# Designing a minibinder for an Aeromonas helix-turn-helix domain-containing protein

The target is a helix-turn-helix domain-containing protein from Aeromonas.

Target sequence: MINAFEIDNNQAENIINIEEGYLTDVKAKEIKPAKLSETVSAFANSGGGDIYLGIEEDSRTGLRRWNGYADQEAANDVIHVLFNAHPFGNHLTFEFLSCENETGYVLHIIVKKLSTLLNLQKEKYL

Starting minibinder: MTREELREVARQYSEEAEDLFDDFADHAPDDAVIVPEGDFIHFYYESDGNEIFLALNLEAYAN

Co-folded model of the target and the binder:
């Protein structure tokens, strides 16, 4: 079950302007599955992290805009890919965020750090 | 296995699985390790200093 939360304008502004870094990323909802799955894997293999789907960034200006999914069902395909493209789907937690003055739902993906067992599987392929 | 052979493995599950495989394979660098195991295709590579491990579950897209 994926919980949905309505947040206030200040909280939404903080997400839109969140400082991207080691364990935080924002992505447009149109991101391709492979690119998104790569980000999830990178976070899972490091310290875990947070990804917000539905925050667009103008590549020329750096300006960001909340542009979320029209409804929660519109995110089903991306959730299905992430759940099935990462071998430990229970390392991901999904939340929908909405705000009265913003368009659609941002999908917040919380990535939990993977255990040492993933490193052992890596050695199997090397 | 070649990319074409792995693509055909995915296609046996569905056209959707094939399309998804292509997205993952096109995104991966040329030196990525791509191996089938059971109903999964595993990808392993480095991207921007990060080790990437991805397991595409083909059965999830079976017709």
């Amino acid at each position: 079950m994926i919980n949905a939360f309505e947040i206030d304008n200040n909280q939404a502004e903080n997400i839109i302007n969140i400082e991207e870094g080691y364990l935080t990323d924002v992505k447009a909802k149109e991101i391709k599955p492979a690119k998104l799955s790569e980000t999830v894997s990178a976070f899972a293999n490091s310290g875990g992290g947070d990804i917000y789907l539905g925050i667009e960034e103008d590549s020329r200006t750096g300006l960001r805009r909340w542009n979320g999914y029209a409804d929660q069902e519109a995110a089903n395909d991306v959730i299905h890919v992430l759940f099935n493209a990462h071998p430990f789907g229970n390392h991901l937690t999904f939340e929908f965020l909405s705000c009265e003055n913003e368009t659609g739902y941002v999908l917040h993906i919380i990535v939990k750090k993977l255990s040492t067992l993933l490193n052992l599987q890596k050695e199997k392929y090397l | 296995m070649t990319r074409e052979e792995l693509r055909e493995v995915a296609r046996q599950y569905s056209e959707e699985a094939e399309d998804l495989f292509d997205d993952f394979a096109d995104h991966a660098p040329d030196d990525a390790v791509i191996v089938p195991e059971g109903d999964f295709i595993h990808f392993y590579y480095e991207s921007d200093g990060n080790e990437i491990f991805l397991a595409l579950n083909l059965e999830a897209y079976a017709n």

All structures here are computed, and whether a replacement helps, hurts or leaves binding unchanged is a prediction, not a measurement.

## 1. What does I52P/A55S do to the starting binder?

It is predicted to weaken binding greatly, and no reliable pose emerges. Both positions lie in the binder's third strand, where I52 rests against target E38, S41 and A42. Proline lacks a backbone NH and may distort that strand, though A55S could also contribute.

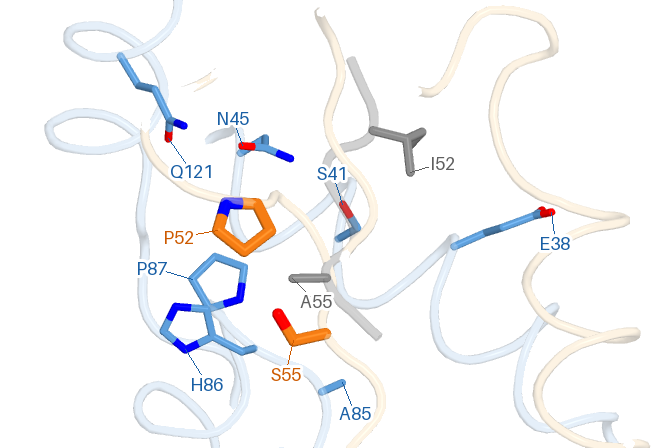
I52P/A55S near target E38, S41 and H86, with old side chains gray, new ones orange and target residues blue. Here and below, any dashes link polar atoms that lie close in one sampled model; the text follows the consensus of the predictions, so the two can differ.

## 2. How does Y44I/E51D fare?

This variant is expected to enhance affinity and becomes the baseline. In the second strand, I44 trades tyrosine's contact with target K122 for Y125, keeping L126. The shorter D51 retains the salt bridge to target K122 and the backbone hydrogen bond to N45. Either replacement could explain the gain.

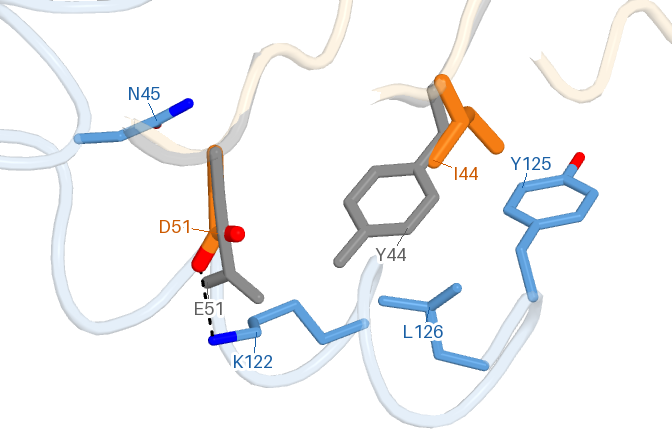
Y44I/E51D with target N45, K122, Y125 and L126.

## 3. What follows from H42F/L54N/N57Q?

The combination is computed to be unfavorable. Binder position 42 loses its packing on target Y125, and loop position 57 loses its backbone hydrogen bond to target N84. N54 makes new hydrogen bonds to target A34, S37 and E38, but these may not repay the cost of burying a polar group.

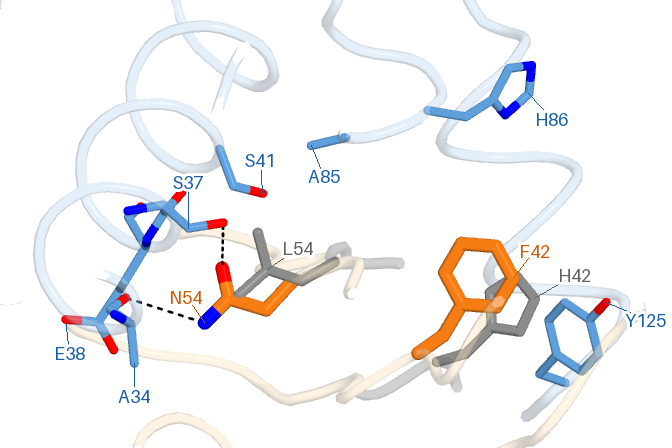
H42F/L54N with target A34, S37, E38 and Y125.

## 4. What about D23V/I52L?

Affinity is expected to drop sharply. L52 reaches the same target residues as isoleucine, but V23, in the second helix, cannot replace aspartate's hydrogen bond to the backbone of target A34. Binder L20 and F24 also leave target P33, suggesting a loosened helix.

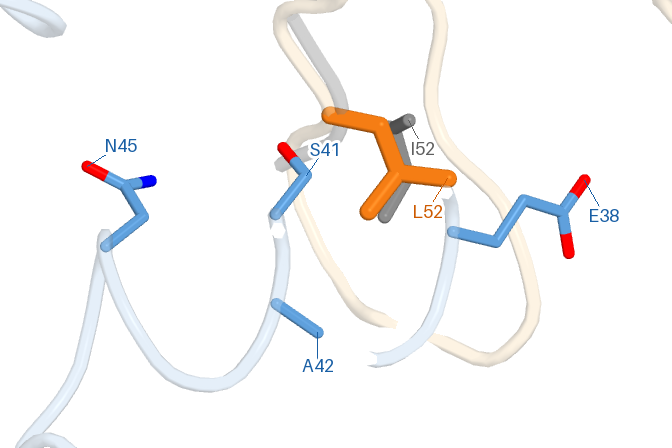
I52L with target E38, S41, A42 and N45.

## 5. How does F24T/I52L compare?

It is predicted to weaken binding severely, and the binder docks differently. F24 covers target P33, A34, S37 and A85, whereas T24 meets P87 and L52 moves to A85. Losing the large ring is a plausible cause, but I52L appears in the previous variant too and may share the blame.

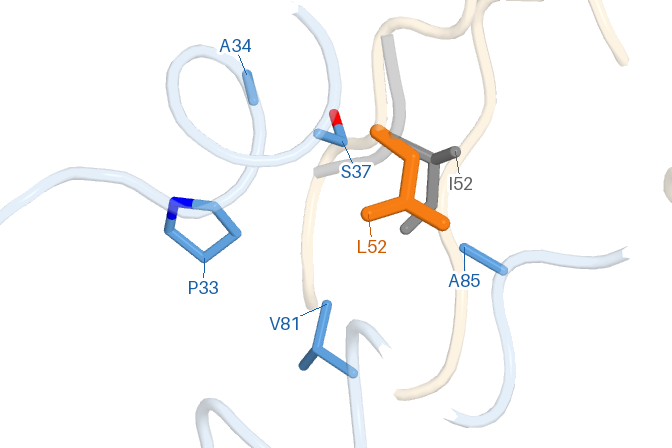
I52L near target S37 and A85, with the old binder laid onto the new pose.

## 6. What does L54I do alone?

It is predicted to strengthen binding and joins the baseline. This third-strand side chain keeps its contact with target S37 and exchanges S41 for F88. Isoleucine's branching suits a strand, and reaching an aromatic ring probably improves hydrophobic packing.

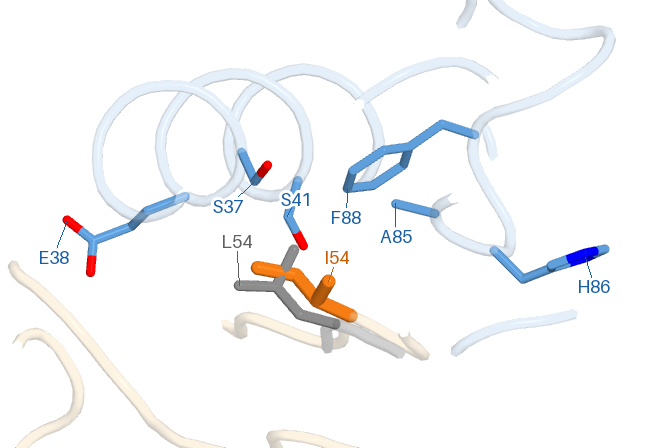
L54I with target S37, S41 and F88.

## 7. Where does H27Q/F40L/I52Y lead?

It is computed to be highly unfavorable, with no dependable pose. In the baseline, H27 hydrogen-bonds to target E38, F40 lies against target H86, and I52 sits on the helix bearing E38. Tyrosine may crowd that helix, but the three effects cannot be separated.

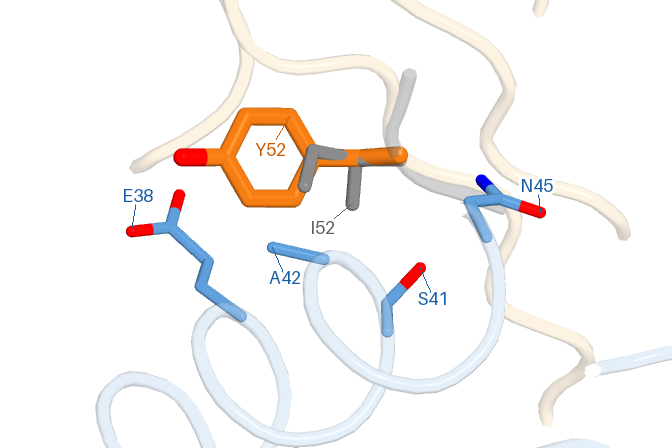
I52Y with target E38, S41, A42 and N45.

## 8. What is the effect of F53Y/A55M/A60V?

The variant is expected to reduce affinity. Y53 keeps phenylalanine's backbone hydrogen bond to target S41 and its packing on P87, L118 and Q121. M55 adds target P87 and V60 adds H80, while binder N57 stops packing on target N84. The contacts do not clearly explain the decline.

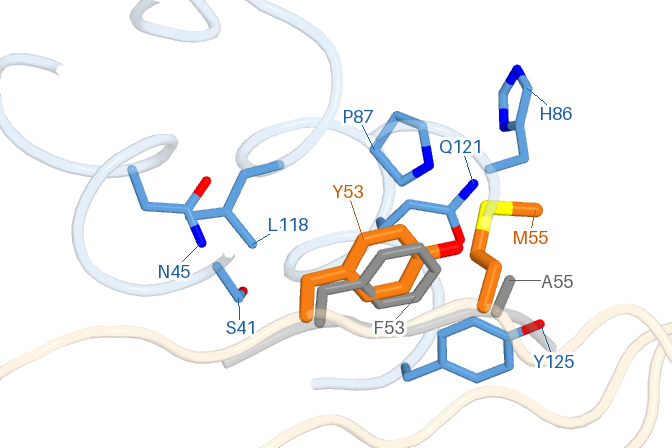
F53Y/A55M with target S41, H86, P87 and L118.

## 9. What happens with D23T/A55V?

Binding is predicted to weaken substantially. T23 loses the hydrogen bond to target A34, and binder L20 and F24 leave target P33, as with D23V. Position 55 also switches its backbone partner from target H86 to A85, hinting that the strand slips. New contacts elsewhere apparently fail to compensate.

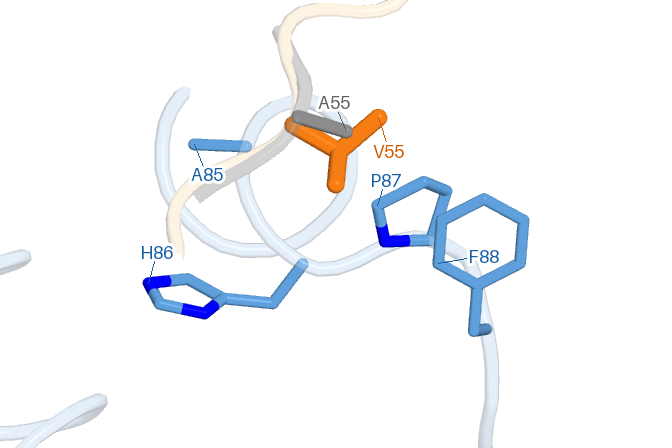
A55V with target A85, H86, P87 and F88.

## 10. What does the reversal I44Y do?

It is expected to leave affinity about the same, so the baseline keeps I44. Tyrosine still packs on target Y125 but gives up L126. Either side chain seems adequate, suggesting that E51D may have mattered more in variant 2, although the background has since changed.

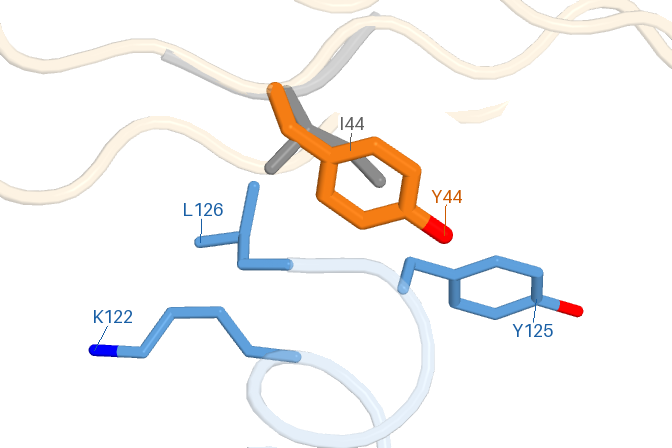
I44Y with target K122, Y125 and L126.

## 11. How does the binder respond to F24L/V35I?

The pair is computed to be strongly unfavorable. I35, in the first strand, touches target Y125 just as valine does. L24, however, keeps only target A34, losing P33 and S37, and binder N57 detaches from target N84. Leucine probably cannot cover the surface that the flat ring does.

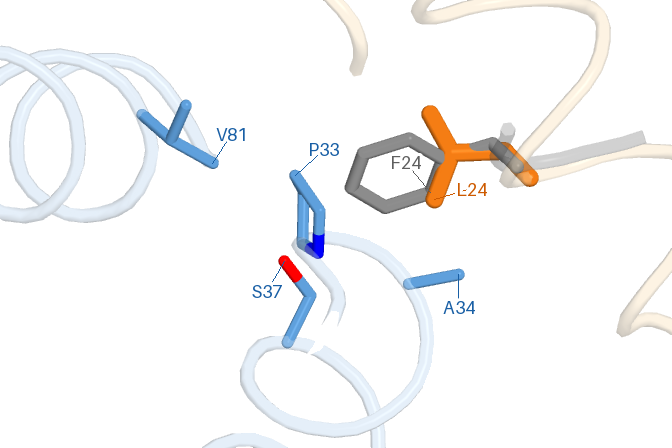
F24L with target P33, A34, S37 and V81.

## 12. What comes of F24H/F40M/A55L?

This variant is predicted to weaken binding. H24 holds target P33 and A34 but loses S37, and M40 only grazes target H86. L55 keeps its backbone bond to H86 and adds target P87. The decline is milder than with T24 or L24, perhaps because a ring remains, though the accompanying replacements differ.

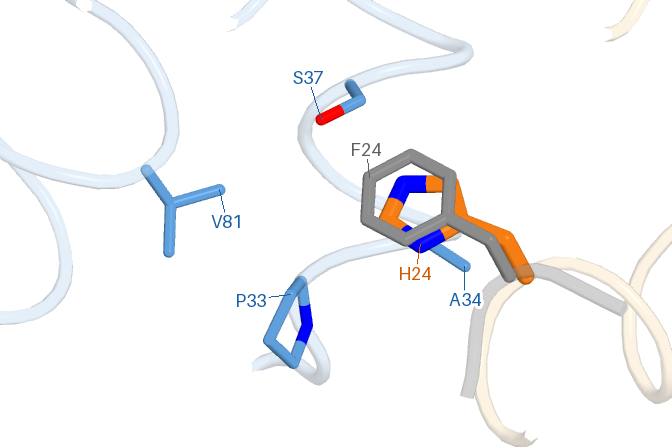
F24H with target P33, A34, S37 and V81.

## 13. Does L20Y/D51S make a difference?

Predicted binding is essentially unchanged, and the baseline stays. Y20 extends from target P33 to V81, while binder N57 loses its backbone bond to target N84. S51 gives up the salt bridge to target K122, but binder E46 forms one instead, which may cushion the loss.

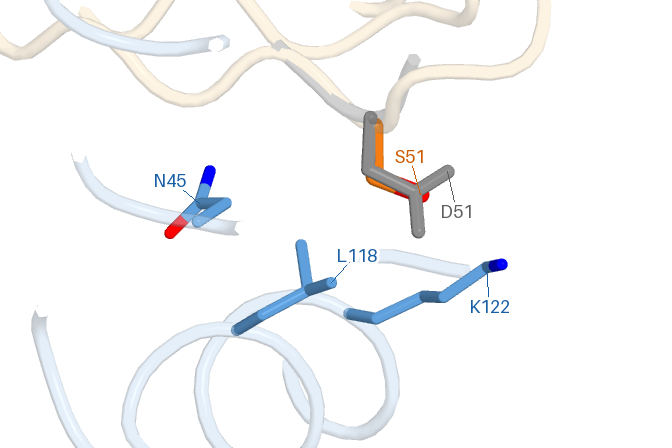
D51S with target N45, L118 and K122.

## 14. What does F40K/I54K bring?

It is expected to reduce affinity drastically, and the pose becomes uncertain. Lysines replace hydrophobic side chains that meet target H86 (binder F40) and target S37 and F88 (binder I54). Burying charge there is probably costly, though either lysine could dominate.

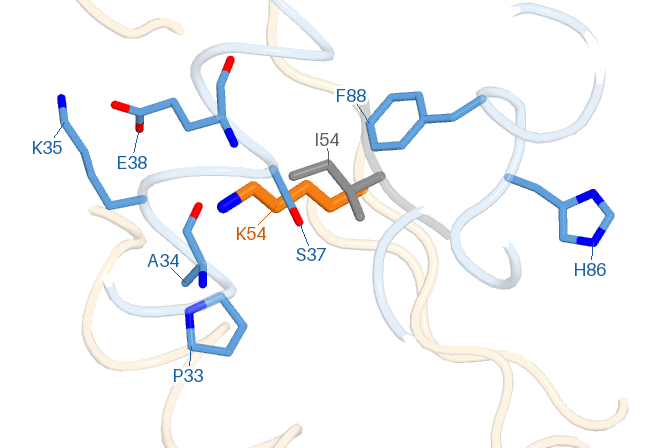
I54K near target S37, H86 and F88, with the variant laid onto the earlier design's pose.

## 15. How does E16K/F53D/Y61F turn out?

It is computed to be favorable and becomes the baseline. In the second helix, K16 forms a salt bridge with target D77, where glutamate had no steady contact. Loop residue F61 loses tyrosine's hydrogen bond to target H80 but packs on both H80 and V81, and binder A60 gains a backbone bond to H80.

D53, meanwhile, gives up the backbone bond to target S41 and most of the packing around P87 and L118. The gains may outweigh this, so aspartate itself need not be helpful.

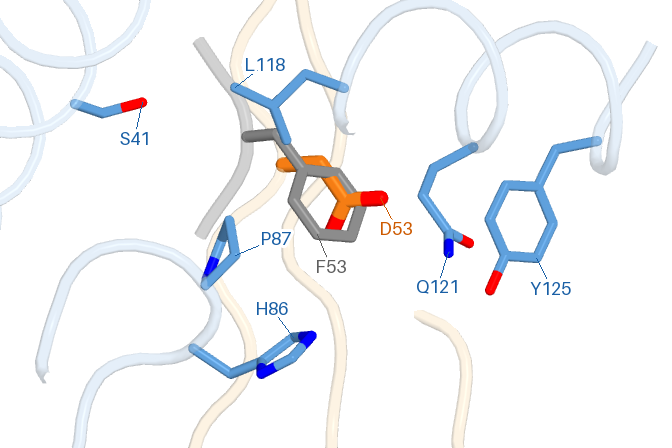
F53D with target S41, P87, L118 and Q121.

## 16. What does F61L do alone?

It is predicted to weaken binding markedly. Leucine loses target V81 and scarcely reaches H80. Binder Y45, D51 and I52 gain contacts elsewhere, yet the result suggests that this patch needs a broad aromatic side chain.

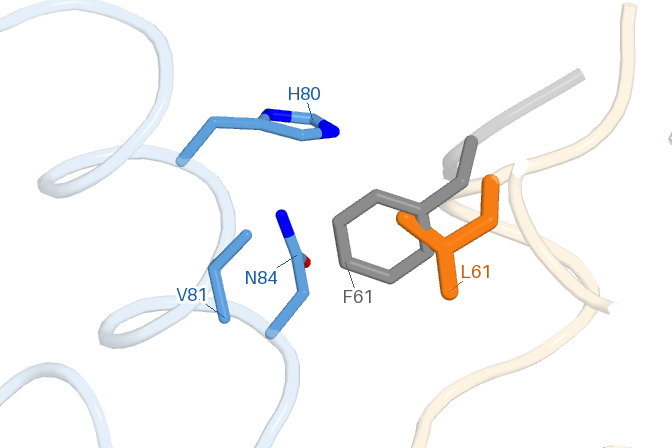
F61L with target H80, V81 and N84.

## What this target wants from a binder

The best design is variant 15, carrying E16K/Y44I/E51D/F53D/L54I/Y61F. It has a confidently modelled interface and is predicted to bind far more strongly than the starting binder.

Its sequence: MTREELREVARQYSEKAEDLFDDFADHAPDDAVIVPEGDFIHFIYESDGNDIDIALNLEAFAN

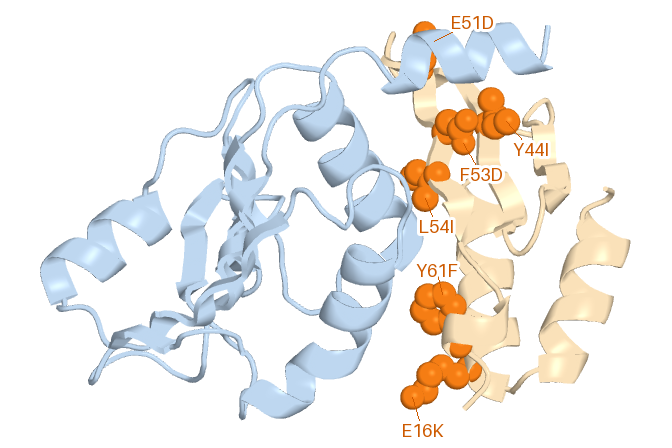
The final complex, with the target pale blue, the binder pale orange and side chains that differ from the start as orange spheres.

The clearest predicted preferences, each tested alone, are isoleucine over leucine at binder position 54, against target S37 and F88, and phenylalanine over leucine at 61, against target H80 and V81.

Less directly, the predictions favor a helix that presents aromatic F24 to target P33, A34 and S37, with D23 hydrogen-bonding to the A34 backbone and H27 to E38. In the third strand, they favor I52 against target E38 and a small A55 pairing with the H86 backbone. Complementary charges also feature in the best model: binder K16 meets target D77, E37 meets K124, and an acid at or near 51 meets K122. Position 44 accepts isoleucine or tyrosine against target Y125.

The predictions argue against shrinking the rings at 24 and 61, removing D23, replacing I52, enlarging A55, or putting polar or charged groups at 54. Apart from position 61, these warnings come from combined replacements, so each is tentative.